Client: The target is the HTH-type transcriptional regulator BetI from Actinomycetes: MSTSNRYDGPVPEQRYHHGDLRRTLLEAARSSIEVDGVDALSLRQLARDAGVSHAAPGRHFRDKQALLDALAEDGFHRLTAALDEVTRGEVATSEEVRRRFDELAGGYVAFALAQPTLLTLMFGLKHAPDARAELIAAGHASMEVTMRVVDAAQRIGAIGPGDPQRIALTAFATFHGVATLASGGLLDGVPASDLVETASEIFWHGLQPTSP

The starting nanobody is: QVQLVESGGGLVQAGGSLRLSCAASGLTSLLVVMAWFRRAPGKEREFVAAIVKFFEDTYYADSVKGRFTISRDHAKNTVSLQMNSLRPEDTAVYYCAALWDGDILELKALEVYNYWGQGTRVTVSA

Predicted structure:
Amino acid sequence: MSTSNRYDGPVPEQRYHHGDLRRTLLEAARSSIEVDGVDALSLRQLARDAGVSHAAPGRHFRDKQALLDALAEDGFHRLTAALDEVTRGEVATSEEVRRRFDELAGGYVAFALAQPTLLTLMFGLKHAPDARAELIAAGHASMEVTMRVVDAAQRIGAIGPGDPQRIALTAFATFHGVATLASGGLLDGVPASDLVETASEIFWHGLQPTSP
Amino acid sequence: QVQLVESGGGLVQAGGSLRLSCAASGLTSLLVVMAWFRRAPGKEREFVAAIVKFFEDTYYADSVKGRFTISRDHAKNTVSLQMNSLRPEDTAVYYCAALWDGDILELKALEVYNYWGQGTRVTVSA
């Protein structure tokens, strides 16, 4: 058995471009935190792996915290895009709203299972005392997708009245709980998709208009 | 409750190109990874390429790097494999696969995939 090449060879100069280095560092950092955790992340190590000088990343990220902030912000942009993707178009019936709610819940859980360390970082940094305005705004944009779905559902009478922000937060709490249990191996072999379906059903019933 | 349907297989001369497509239907919002595997005559099914849904991270077998490109069309829930500079060794049945709940660090292992297509045949003549 031949030894595997742990080092992919020197990074060719054509792979290093100004715009390409920033993107390369972000992609590498995202992968690194899922494999080795946030504490092990190092700008100098990422520069070595990319085949550039240890000073080159400083053009894009002043320090590790700046890299982590950018990573969290990109995470919220990707989450928002994923949620937007399943919520496009108008809804006219309760059945269409229910399907959209199911797709939103499933999309969130899939995102969280794909990148559990990134997700934890995103929420942790957004709520830090010194969180950057851009990161806070990115997180707010993600929640607004769900609030718009709730608003639309309320306008057509598919679900009852209530504060869209609190309903959206409760939905995220529910499905974040499903994702967290799944990532921690606490489902005893029950598929995460079964839990999403059950939680969606229970949540949907709770949202229904009450009869006087 | 996901179905995968491949298309685009055929006969092509060495050095030529071919584009495979895989359409996913059903509850696809849960899918995290879509991948291509292949089985050459007399061989076991082997990993070719994969794409992770949310960040479009792509992965390739060493034998196809630089020649094959995997891509995803978000609007149509399709994944494509553009195969360039084809060689006779690329002759195989190509299978689309999808992973919904599993360890994405093991995405090259066929046993982590929950859904499989029926396969499409690619023949590369010398």

Where do they meet?

Consultant: On a mostly helical surface. The nanobody's CDR1 lies along target E103, G106, A110 and A114. CDR2 sets two phenylalanines around target F111, and CDR3 reaches target V35 and the stretch from P191 to S193. Numbering is sequential along each chain, not by an antibody scheme. Every structure and outcome here is a computational prediction, not a measurement.

Client: With that as the template, what does D103T do in CDR3?

Consultant: Binder D103 has no stable contact with the target. The mutation is predicted to improve binding, and this variant becomes the template. T103 only grazes target L113, while framework H74 loses its contact with target E85, so the contacts do not explain the gain.

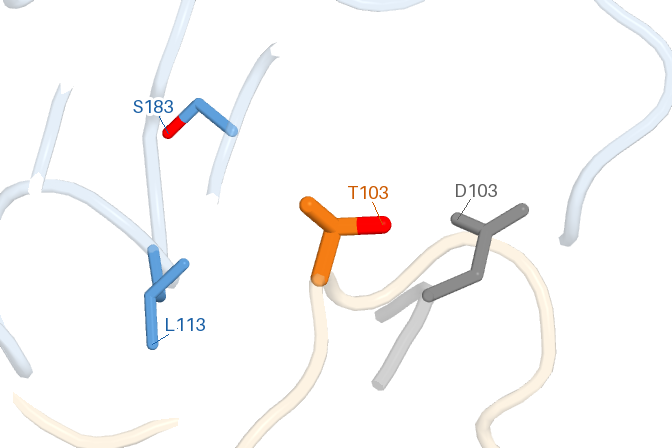
D103T near target L113 and S183, with the old side chain gray, the new one orange and target residues blue. Dashes in these pictures mark polar contacts in a single prediction; the discussion ignores those that don't recur across predictions.

Client: What about F54L with F55H in CDR2?

Consultant: Binder F54 rests against target A82, A110, F111 and A114. Its neighbor F55 lies against target R30, R78, F111, Q115 and L118, with a backbone hydrogen bond to R15. The pair is expected to hurt binding badly. No reliable pose emerges. Large nonpolar rings probably fill this patch better than a smaller leucine and a polar histidine, though the two effects cannot be separated.

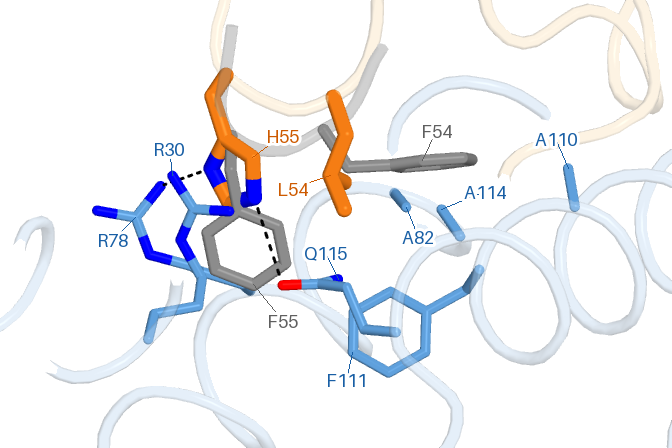
F54L and F55H among target R30, R78, A82, A110, F111, A114 and Q115.

Client: And S29L in CDR1?

Consultant: Binder S29 sits against target E103. Leucine is predicted to impair binding severely. The nanobody cannot be placed with confidence, perhaps because a bulky, oily side chain has no room beside this acidic part of the helix.

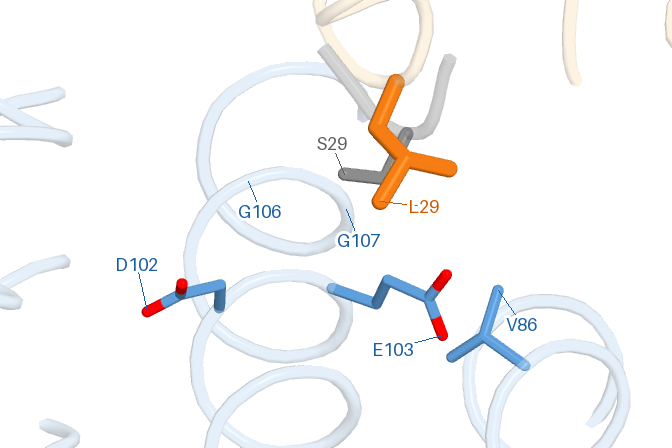
S29L beside target V86, D102, E103, G106 and G107.

Client: How does D57L fare in CDR2?

Consultant: Binder D57 forms salt bridges with target R15 and R30 and touches P12. This mutation is expected to hurt greatly. There is no dependable pose to inspect, but leucine cannot pair with arginine, so the lost negative charge is a likely cause.

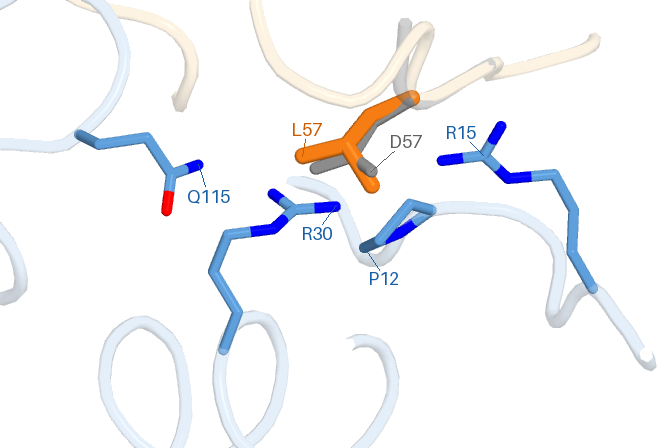
D57L laid onto the template's pose, with target P12, R15, R30 and Q115.

Client: Suppose E56G in CDR2 comes with D101E in CDR3?

Consultant: Binder E56 brushes target R15, and binder D101 rests on target P191 and A192. Together the mutations are predicted to impair binding. G56 makes no steady contact, while E101 hydrogen-bonds to target A192 and S193. Elsewhere, binder T58 loses its backbone bond to target E13, and binder D57 comes near the like-charged target E27. Those costs may outweigh the new bonds.

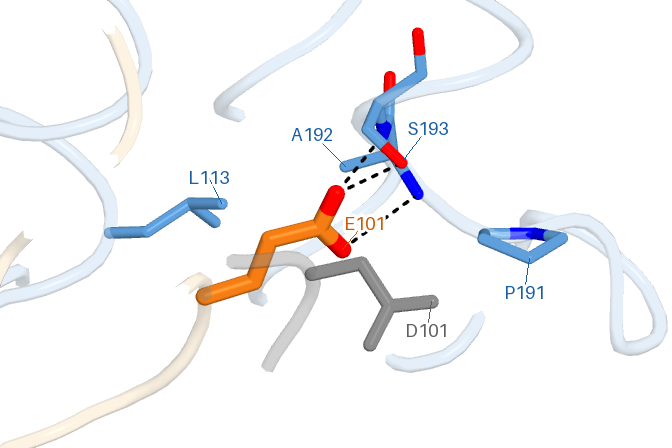
D101E with target L113, P191, A192 and S193.

Client: What of T58K in CDR2 with G102L in CDR3?

Consultant: Binder T58 makes that backbone bond to target E13, and binder G102 just reaches target L113. The prediction is that they impair binding sharply. No trustworthy pose results. Leucine may crowd a turn that needs glycine, or lysine may be unwelcome near the target's arginines.

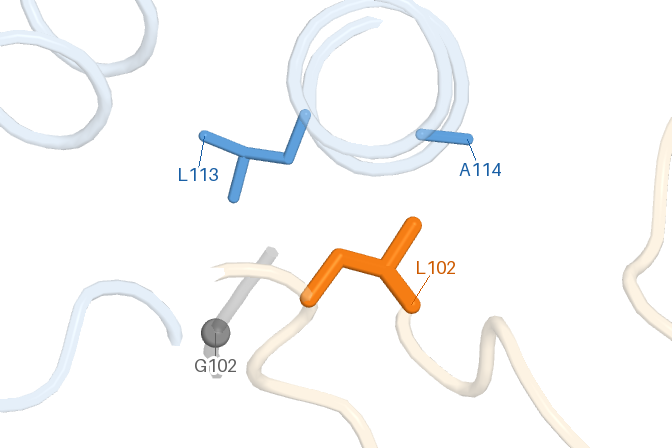
G102L beside target L113 and A114.

Client: And V32I in CDR1 with W100V in CDR3?

Consultant: Binder V32 contacts target A110 and A114, while binder W100 leans on target S193. This combination is expected to help, and both mutations join D103T in the template. I32 keeps both alanines and adds target L113, whereas V100 hardly reaches S193. Isoleucine's extra carbon plausibly fills a nonpolar gap, although removing the bulky tryptophan could also contribute.

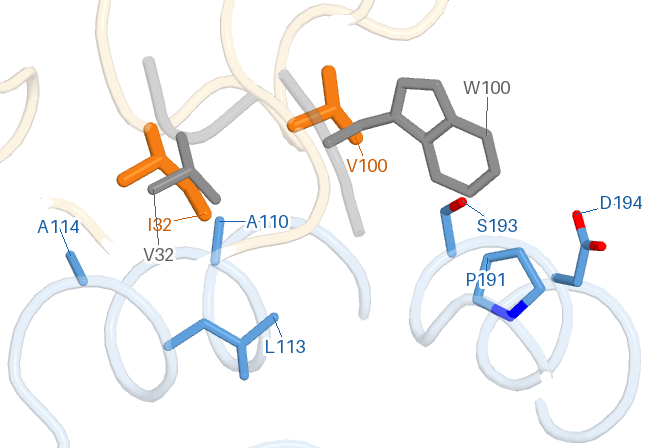
V32I and W100V with target A110, L113, A114, P191, S193 and D194.

Client: What happens with I32L?

Consultant: Binder I32 covers target A110, L113 and A114. Its isomer is predicted to impair binding. L32 touches the same residues, but binder F54 loses target A114. Moving the branch point may spoil the fit between neighboring side chains, which suggests that shape matters as well as size.

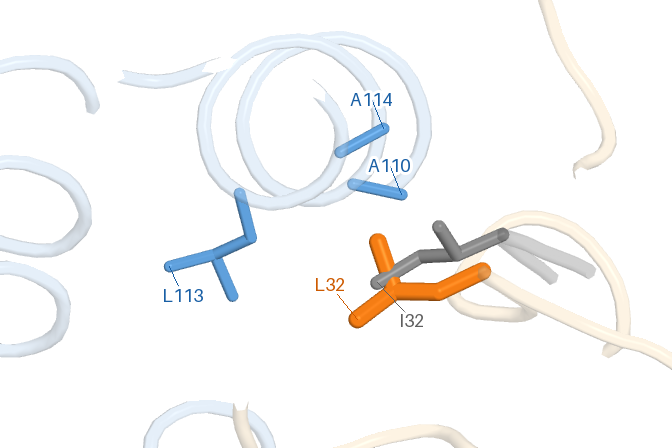
I32L against target A110, L113 and A114.

Client: How about I32V together with K108A in CDR3?

Consultant: Binder I32 has those same contacts, and binder K108 has no lasting ones. The pair is expected to hurt a great deal. V32 loses target L113, A108 makes no steady contact, and the pose shifts. The lost packing fits a preference for isoleucine, but K108A may also act indirectly through the loop's shape.

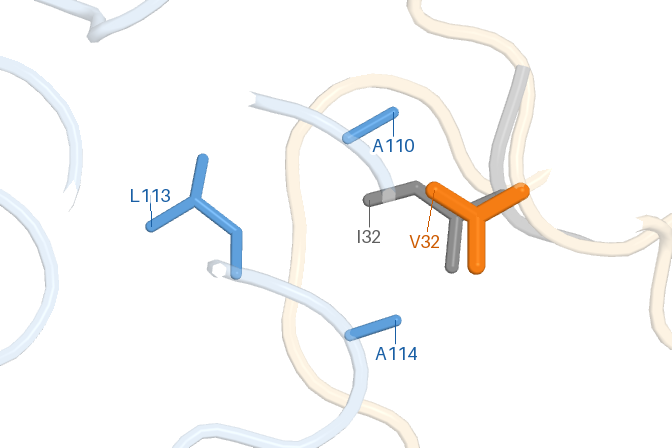
I32V against target A110, L113 and A114.

Client: And V100L with D101E?

Consultant: Binder V100 skims target S193. Binder D101 touches target P191 and hydrogen-bonds to the backbone of A192 and S193, as well as the S193 side chain. These mutations are predicted to impair binding. L100 has no stable contact, and E101 keeps the hydrogen bonds while resting on A192 and S193 instead of P191. The longer acid may fit less neatly, but such small contact changes explain little.

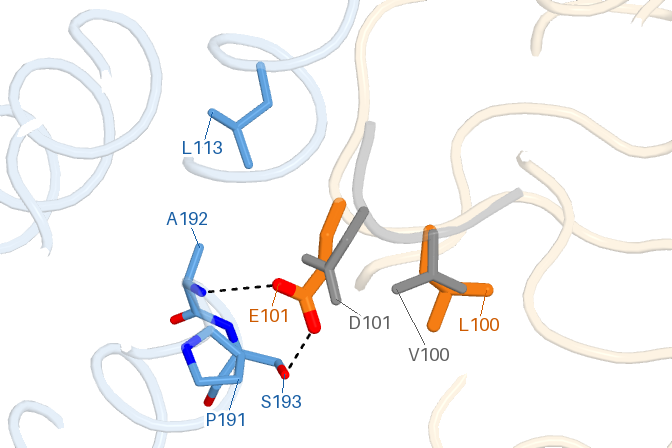
V100L and D101E near target L113, P191, A192 and S193.

Client: What do S29H and L30S do in CDR1?

Consultant: Binder S29 meets target E103, and binder L30 lies on target G106 and S193. Changing both is expected to hurt severely. The complex has no convincing pose. Histidine may be too large at 29, as leucine seems to be, while serine at 30 would remove nonpolar cover from the target's glycine.

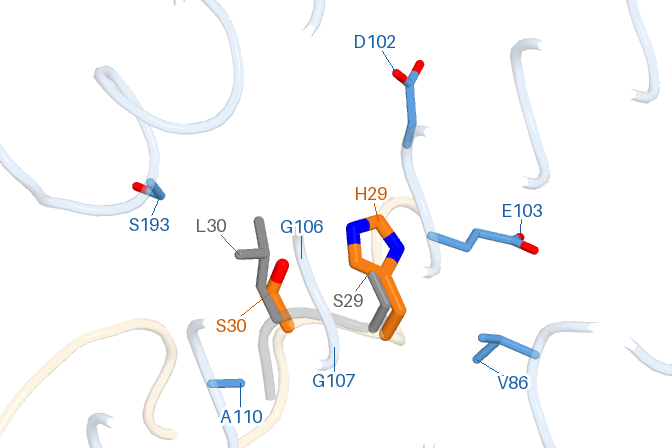
S29H and L30S laid onto the template's pose, with target residues including E103, G106, G107 and S193.

Client: What about F54M with D101P?

Consultant: Binder F54 occupies the patch of target A82, A110, F111 and A114, while binder D101 bonds to target A192 and S193. This pairing is predicted to impair binding greatly. The pose shifts, and M54 trades A114 for target G107. P101 touches target V109, L113 and A192 but makes no hydrogen bonds. Losing either the flat ring or the polar anchor could be responsible.

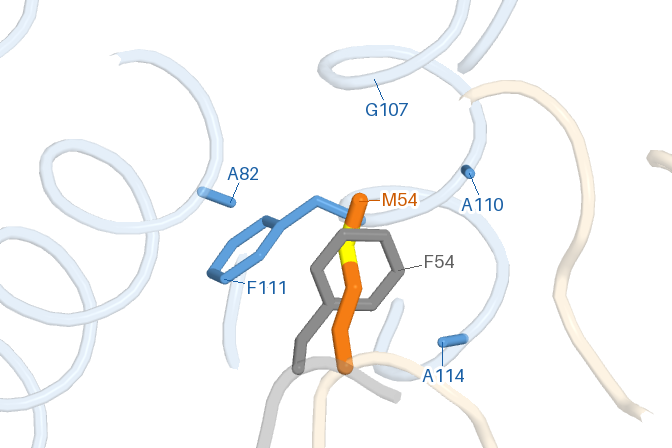
F54M among target A82, G107, A110, F111 and A114.

Client: And L30A with V100I?

Consultant: Binder L30 spans target G106 and S193, which binder V100 only brushes. The two are expected to hurt badly. No reliable placement is found. Both variants that shorten L30 fare this way, hinting that its bulk matters, though each carries a second mutation.

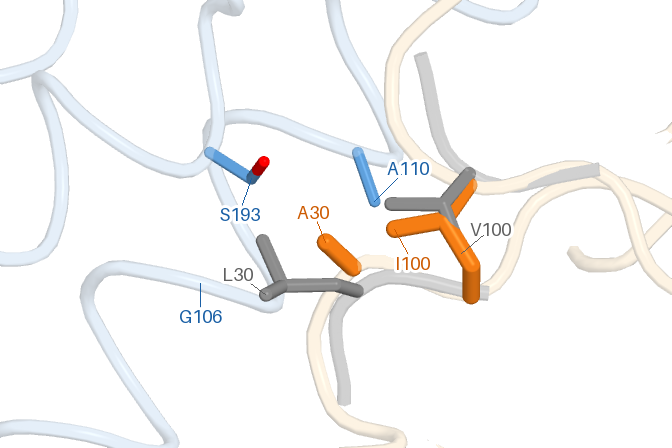
L30A and V100I laid onto the template's pose, with target G106, A110 and S193.

Client: How does F55Y fare with L105A in CDR3?

Consultant: Binder F55 nestles among target R30, R78, F111, Q115 and L118, and binder L105 contacts target V35. The mutations are predicted to impair binding. Y55 keeps the same partners, but A105 scarcely reaches target E34 and V35. Binder K65 also loses a salt bridge to target E13, and binder D101 its bond to target A192. Reduced packing at V35 is a plausible cause, though the tyrosine hydroxyl may carry its own cost.

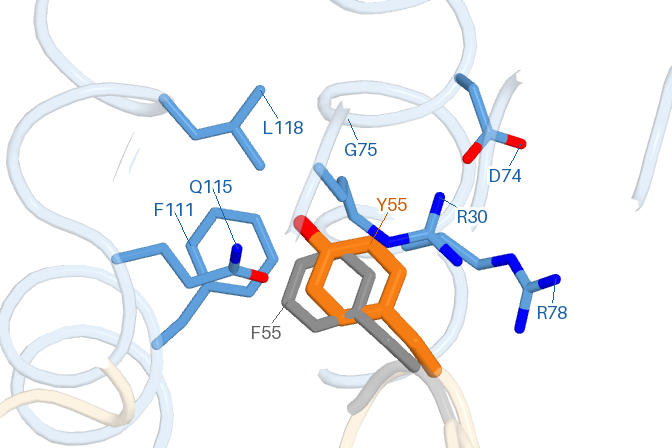
F55Y among target R30, D74, G75, R78, F111, Q115 and L118.

Client: Suppose D101E is paired with L105P?

Consultant: Binder D101 holds target P191 to S193, and binder L105 sits on target V35. This is expected to hurt binding considerably, far more than a marginal loss. The pose moves, E101 retains only a bond to the S193 backbone, and P105 has no steady contact. Proline may reshape CDR3 as well as removing leucine's packing.

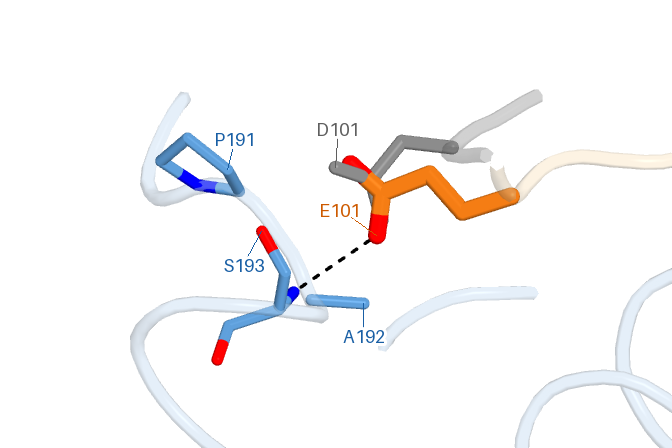
D101E beside target P191, A192 and S193.

Client: What about V52E and K53R in CDR2?

Consultant: Neither binder residue has a stable target contact. The pair is predicted to improve binding and enters the template. E52 lightly touches target Q115, and R53 grazes target V86, G107 and A110. Binder F54 gains a backbone hydrogen bond to target R78, and binder H74 meets target E85 again, though some packing on target A114, Q115 and P191 is lost. The benefit may come indirectly from how CDR2 settles, and neither mutation can be credited alone.

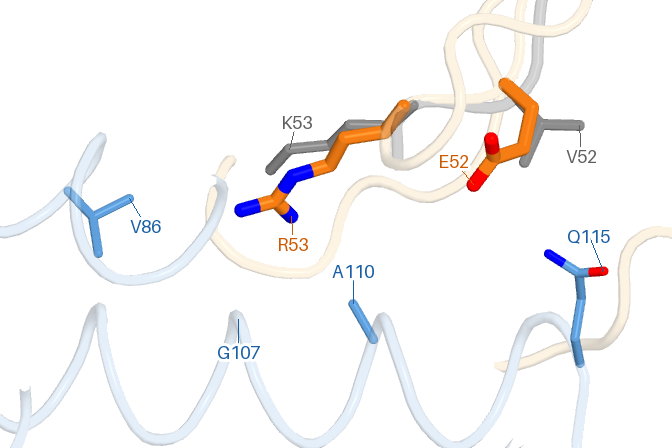
V52E and K53R with target V86, G107, A110 and Q115.

Client: And F54P?

Consultant: Binder F54 now has that bond to target R78 and lies against A82, A110 and F111. Proline is expected to hurt drastically. No credible pose remains, probably because proline both removes the aromatic ring and constrains the backbone.

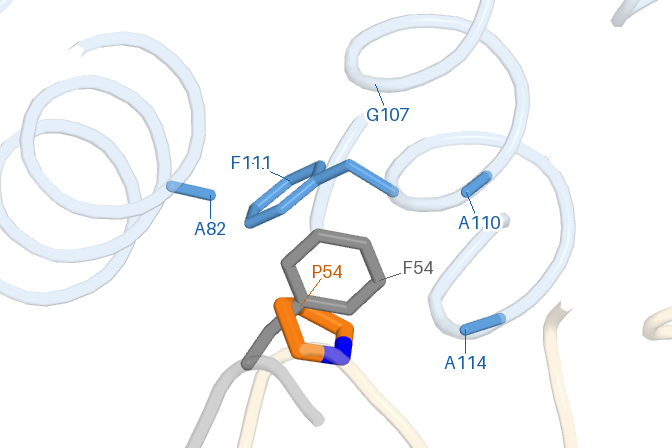
F54P among target A82, G107, A110, F111 and A114.

Client: Which design comes out best overall?

Consultant: The template carrying V32I, V52E, K53R, W100V and D103T. It is predicted to bind far better than the start, with a confidently modelled interface. Its sequence is: QVQLVESGGGLVQAGGSLRLSCAASGLTSLLIVMAWFRRAPGKEREFVAAIERFFEDTYYADSVKGRFTISRDHAKNTVSLQMNSLRPEDTAVYYCAALVDGTILELKALEVYNYWGQGTRVTVSA

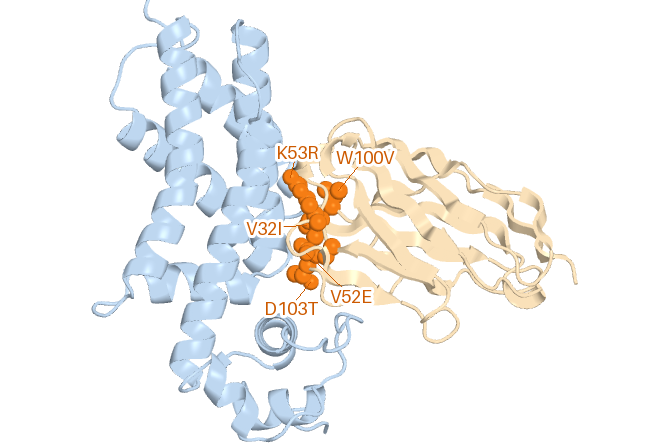
The final complex, with the target pale blue, the binder pale orange and side chains that differ from the start as orange spheres.

Client: So what does this target want from a binder?

Consultant: In CDR2, the predictions favor phenylalanines at 54 and 55 around target F111, aspartate at 57 to pair with target R30, and E52 together with R53. In CDR1, they favor a small serine at 29 near target E103, probably leucine at 30 over target G106, and isoleucine at 32 against target A110 and A114. In CDR3, they prefer threonine to aspartate at 103. On the less certain evidence of paired mutations, they also favor valine at 100, aspartate at 101 to hydrogen-bond with target S193, and leucine at 105 on target V35.

They argue against bulk at 29, leucine at 32, loss of the charge at 57 and trimming the nonpolar side chains that carry the interface. Every variant with glutamate at 101, or proline at 54, 101 or 105, is also expected to bind less well than its template.